The binder, a nanobody, covered a largely helical surface of a bacterial HEPN domain-containing protein, where alanines and other nonpolar residues lay among polar side chains. All structures and outcomes described here were computed predictions, untested by experiment.

Target sequence: MIPLVELDKIARARLEDAETLFAAGRFDGATYVCGYAVEVALKARICRTLNWPEFPSTGVEFQAYRSFQTHELDVLLRLSGQEPRVKENHFTLWNAVANWKAESRYNVIGTAQPGNSGAMIQATEALLAVL

Starting binder, numbered sequentially rather than by an antibody scheme: EVQLVESGGGLVQPGGSLRLSCTASGMIRNILYMGWYRQAPGNQRELAATIFSNGSTLYADSVKGRFTISRDKNTVYLQMNSLKPEDTAVYYCHLGLLYRGRPLEEYWGQGTQVTVSS

The starting binder's CDR2 lay against target Thr92, Ala96 and the stretch from Gly115 to Ala123. CDR1 met target Thr92, Leu93 and Gln122, the framework met Phe91 and Thr92, and CDR3 reached His90, Glu125, Ala126 and Val130. Each step was made from, and compared with, the best design so far, called the incumbent.

In step 1, swapping tyrosine 33 to phenylalanine, serine 56 to asparagine and tyrosine 99 to serine was predicted to make the nanobody bind less strongly. Binder Tyr33 had rested on target Thr92 and Leu93, Ser56 had hydrogen-bonded to the target backbone at Gly115 and Ala119, and Tyr99 had lacked a steady partner. The variant could not be placed reliably, and no single swap could be blamed.

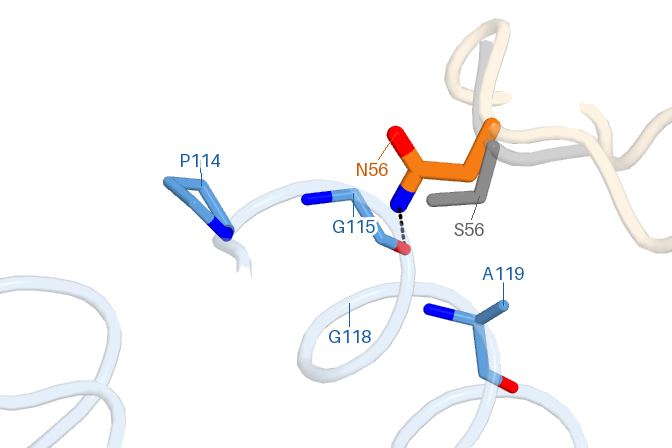
Serine 56 to asparagine near target Gly115 and Ala119, with the old side chain gray, the new one orange and target residues blue. Dashes in these pictures mark polar contacts in a single prediction; the text goes by what most predictions agree on, which may be fewer bonds.

In step 2, phenylalanine 52 to glutamine was expected to lower affinity. The ring had lain against target Thr92, Ala119, Gln122 and Ala123. No trustworthy pose emerged, but a flexible amide probably suited these methyl-rich surroundings poorly.

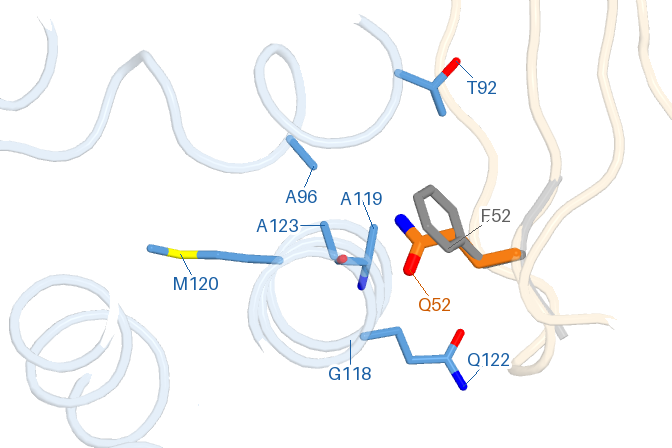
Phenylalanine 52 to glutamine, overlaid on the earlier pose, with target Thr92, Ala119, Gln122 and Ala123.

For step 3, phenylalanine 52 to valine, the computed binding outcome was a loss. Placement was again uncertain. Valine is nonpolar but short, suggesting that this target patch needed reach as well as hydrophobicity.

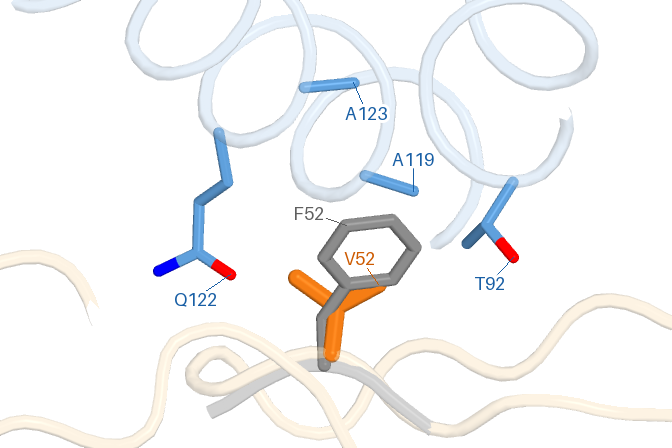
Phenylalanine 52 to valine, overlaid on the earlier pose, with target Thr92, Ala119, Gln122 and Ala123.

In step 4, the modelled grip of the serine 53 to alanine variant neither tightened nor loosened appreciably, and the incumbent stayed. A hydrogen bond to target Gln122 gave way to a glancing contact. Elsewhere, binder Leu47 met target Asn95, and binder Arg100 formed a salt bridge with target Glu125 while nearing the like-charged Arg12. These changes may have balanced out.

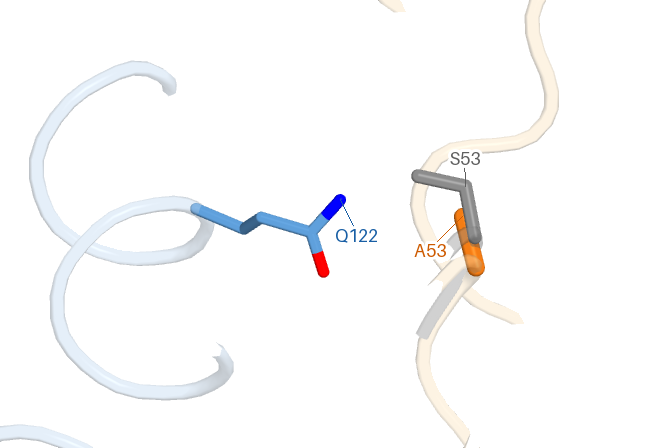
Serine 53 to alanine beside target Gln122.

With leucine 32 to isoleucine, phenylalanine 52 to leucine and serine 53 to aspartate introduced in step 5, predicted affinity fell. All three original residues had touched target Gln122. Losing the ring was a plausible cause, but the swaps were not separated and the new contacts were unresolved.

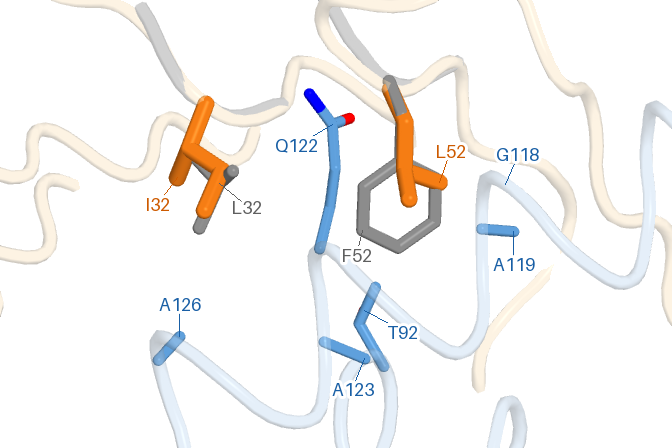
Phenylalanine 52 to leucine and leucine 32 to isoleucine, overlaid on the earlier pose, near target Thr92, Gln122 and Ala126.

In step 6, a binder carrying serine 53 to asparagine was predicted to bind about as strongly, and was not kept. The amide only grazed target Gln122, again suggesting that the serine's hydrogen bond was dispensable in this background.

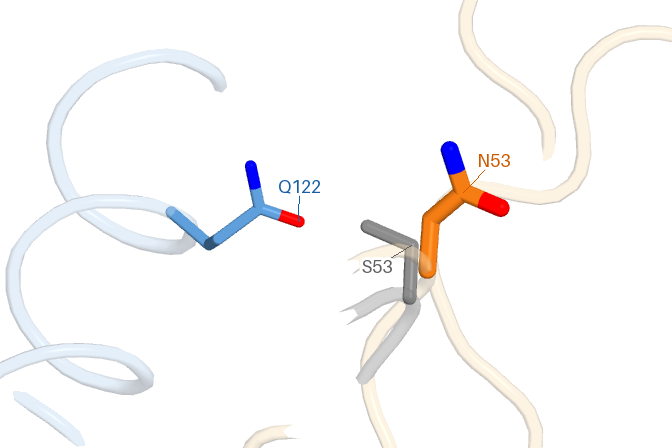
Serine 53 to asparagine beside target Gln122.

In step 7, phenylalanine 52 to histidine was expected to reduce affinity. The complex could not be modelled with confidence. Histidine's ring is smaller and more polar, so aromaticity alone seemed insufficient against target Ala119 and Ala123.

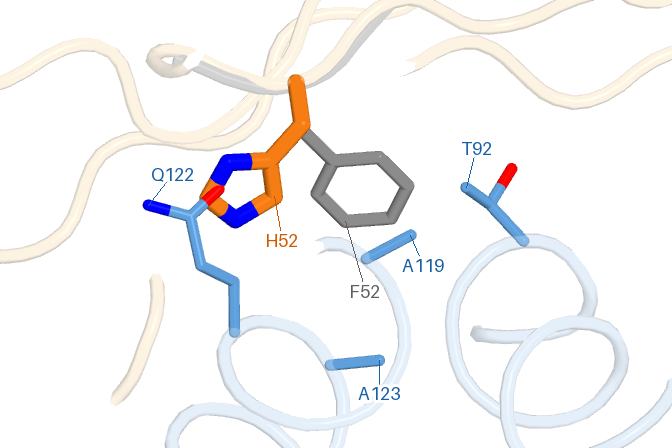
Phenylalanine 52 to histidine, overlaid on the earlier pose, with target Thr92, Ala119, Gln122 and Ala123.

For step 8, leucine 98 to phenylalanine, the predicted outcome was a large gain, and the variant became the incumbent. The ring kept leucine's contacts with target Glu125 and Ala126 and added Ala129, a helical turn further on. Alanines leave a shallow nonpolar surface that a flat ring probably covered better. Binder Asn54 also gained a hydrogen bond to target Gln122.

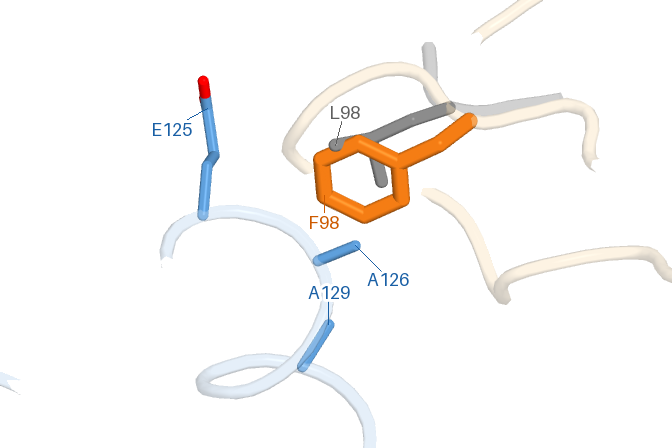
Leucine 98 to phenylalanine with target Glu125, Ala126 and Ala129.

In step 9, with threonine 50 to isoleucine, serine 53 to asparagine and phenylalanine 98 to leucine, the modelled grip loosened sharply. No reliable pose remained. Reversing the previous swap probably contributed, although binder Thr50 had also touched target Thr92, and Ser53 had bonded to target Gln122.

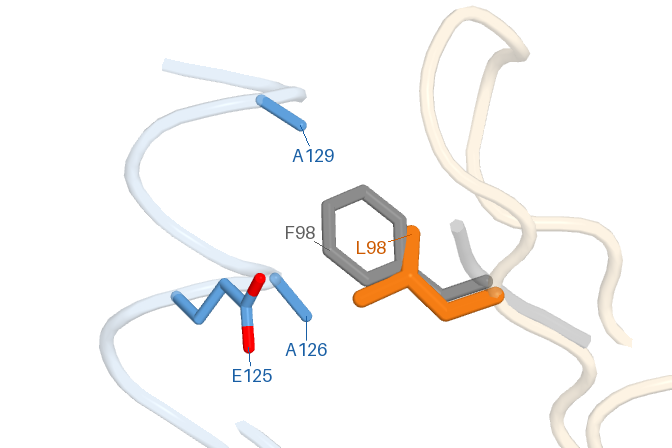
Phenylalanine 98 to leucine with target Glu125, Ala126 and Ala129.

With threonine 57 to leucine introduced in step 10, computed affinity fell. Threonine had only brushed target Asn116, and leucine brushed both it and Gly115, which explained little. The cost may have been indirect, since binder Asn54 lost its hydrogen bonds to target Gln122 and binder Leu58 slipped off target Ala119.

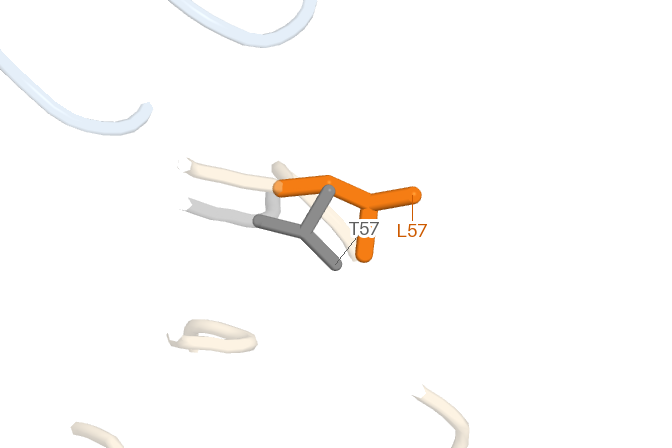
Threonine 57 to leucine, with no target residue near enough to be drawn.

In step 11, swapping leucine 32 to arginine, serine 53 to methionine and asparagine 54 to aspartate was predicted to make the nanobody bind far less strongly. All three had contacted target Gln122, and Asn54 had also hydrogen-bonded to the backbone of target Gly118. Aspartate lacks the amide's hydrogen-bond donor, which may have mattered, but the combined swaps and uncertain pose left the cause open.

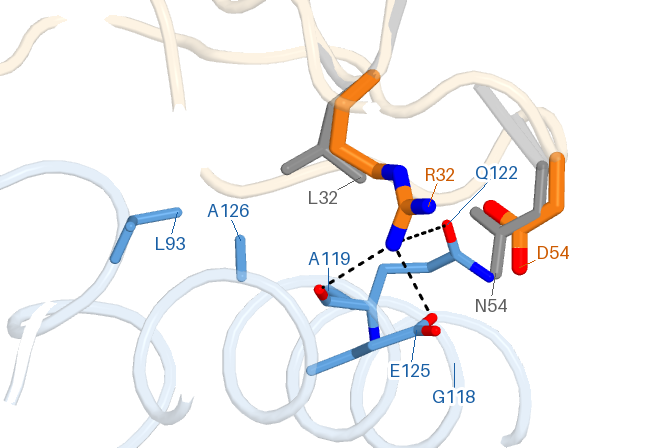
Leucine 32 to arginine and asparagine 54 to aspartate near target Gly118, Gln122 and Glu125.

In step 12, tyrosine 33 to serine, asparagine 54 to leucine and arginine 100 to glutamine were expected to lower affinity greatly. The variant had no dependable placement. Any relief of repulsion from target Arg12 was presumably outweighed by losing the ring against target Thr92 and Leu93, the amide's bonds to Gly118 and Gln122, or both.

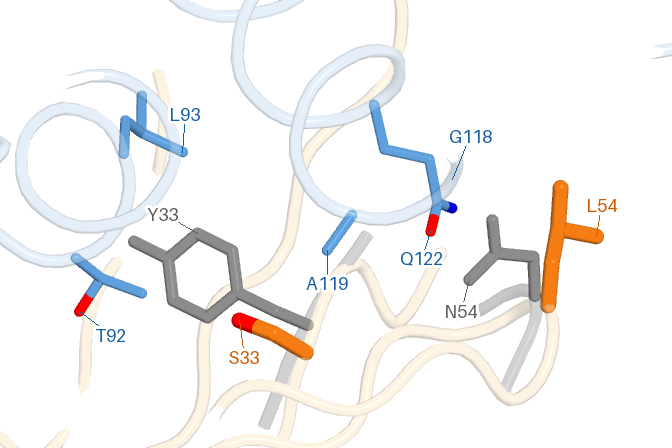
Asparagine 54 to leucine and tyrosine 33 to serine near target Thr92, Leu93, Gly118 and Gln122.

For step 13, phenylalanine 52 to tryptophan, threonine 57 to leucine and leucine 58 to asparagine, the computed outcome was a large gain, and all three were carried forward. The incumbent's Phe52 had covered target Ala119, Gln122 and Ala123, and tryptophan added Thr92, Leu93 and Ala96. Binder Leu57 only skimmed the target, and Asn58 traded packing against target Ala96 and Ala119 for faint contacts. A broad indole bridging two helices was the likeliest explanation, though no variant isolated it.

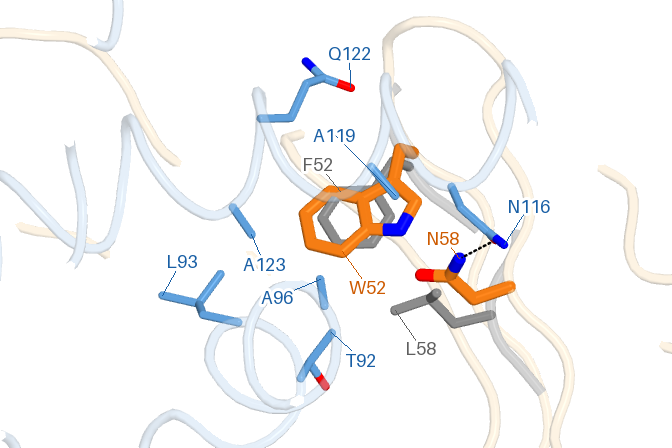
Phenylalanine 52 to tryptophan and leucine 58 to asparagine near target Leu93, Ala96, Ala119 and Ala123.

In step 14, the predicted grip of the serine 53 to leucine variant loosened greatly. Serine had by then bonded to target Gln122 through both backbone and side chain. Leucine scarcely touched it, and binder Asn54 also lost a bond there. Since alanine and asparagine had been tolerated earlier, leucine's bulk may have disturbed the loop, or these bonds may have mattered more in this incumbent.

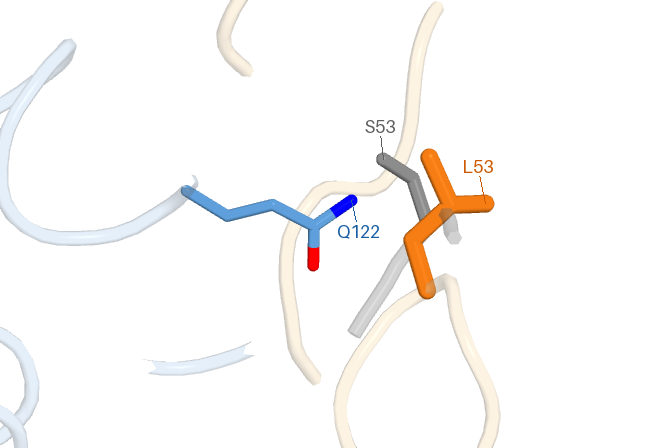
Serine 53 to leucine beside target Gln122.

With leucine 32 to isoleucine, phenylalanine 98 to leucine and arginine 100 to tyrosine introduced in step 15, modelled affinity fell steeply. Binder Ile32 still met target Gln122, while Tyr100 removed the charge near target Arg12 but found no steady partner. Binder Leu98 fell short of target Ala129, a likely contributor given step 8.

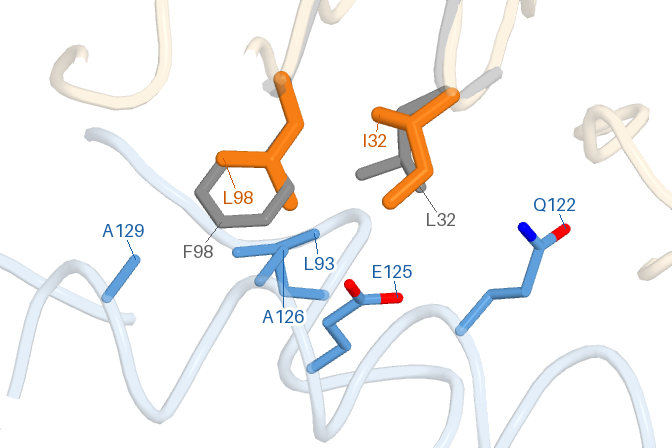
Phenylalanine 98 to leucine and leucine 32 to isoleucine near target Gln122, Ala126 and Ala129.

In step 16, a binder carrying serine 56 to glycine was predicted to bind more strongly, and became the incumbent. Serine's hydrogen bond to target Gly115 and its packing there and on Ala119 dwindled to light contact. However, the backbone of binder Leu57 now bonded to target Gly115 and Asn116, and binder Asn54 settled against target Gly118 while giving up a bond to Gln122. Glycine's small size and flexibility probably let the backbones fit together more closely.

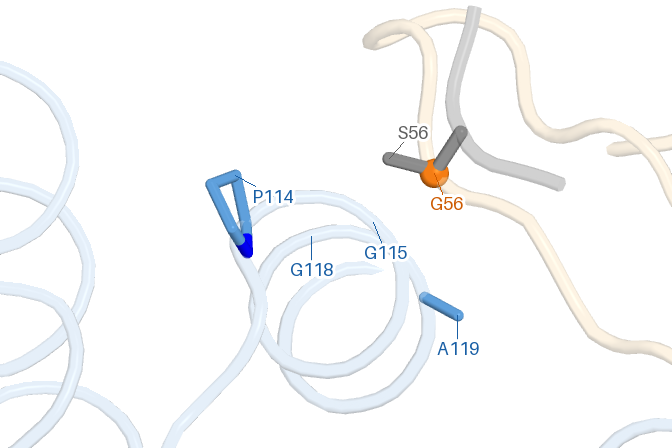
Serine 56 to glycine with target Gly115, Gly118 and Ala119.

In step 17, asparagine 58 to tyrosine was expected to leave affinity roughly intact, and was not adopted. Asparagine's faint contacts became packing against target Asn95. This was perhaps offset by lost hydrogen bonds from binder Ser53 and Asn54, and by lost packing of binder Tyr37 against target Phe91.

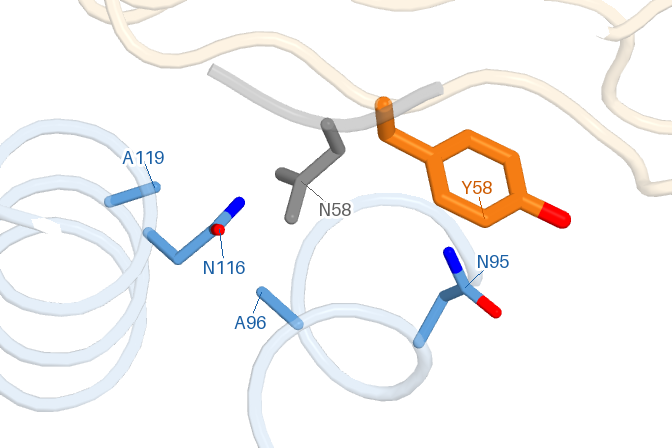
Asparagine 58 to tyrosine with target Asn95, Ala96, Asn116 and Ala119.

The best design overall came from step 16. It carried Trp52, Gly56, Leu57, Asn58 and Phe98, had a confidently modelled interface, and was predicted to bind far better than the start.

Final binder: EVQLVESGGGLVQPGGSLRLSCTASGMIRNILYMGWYRQAPGNQRELAATIWSNGGLNYADSVKGRFTISRDKNTVYLQMNSLKPEDTAVYYCHLGLFYRGRPLEEYWGQGTQVTVSS

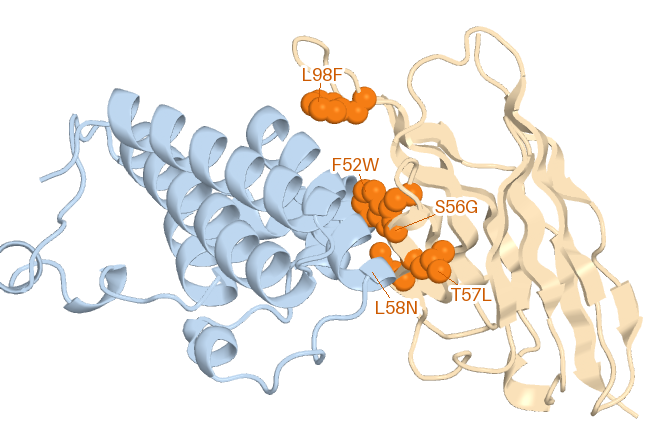
The whole final complex, with the target pale blue, the binder pale orange and side chains differing from the start as orange spheres.

The predictions favored large aromatic side chains over the target's alanine-rich helices: phenylalanine at binder position 98, reaching target Ala129, and, on less direct evidence, tryptophan at 52, spanning target Leu93 and Ala123. They also favored glycine at 56, with the neighboring backbone bonded to target Gly115 and Asn116. The best binder retained small polar Ser53 and Asn54 beside target Gln122, Tyr33 and Tyr37 at target Thr92, and Leu104 and Glu106 at target His90, although of these only Ser53 was varied alone. Binder position 58 accepted asparagine or tyrosine. The predictions disfavored smaller or more polar replacements for the ring at 52, a return to leucine at 98, leucine at 53, and leucine at 57 as a lone swap.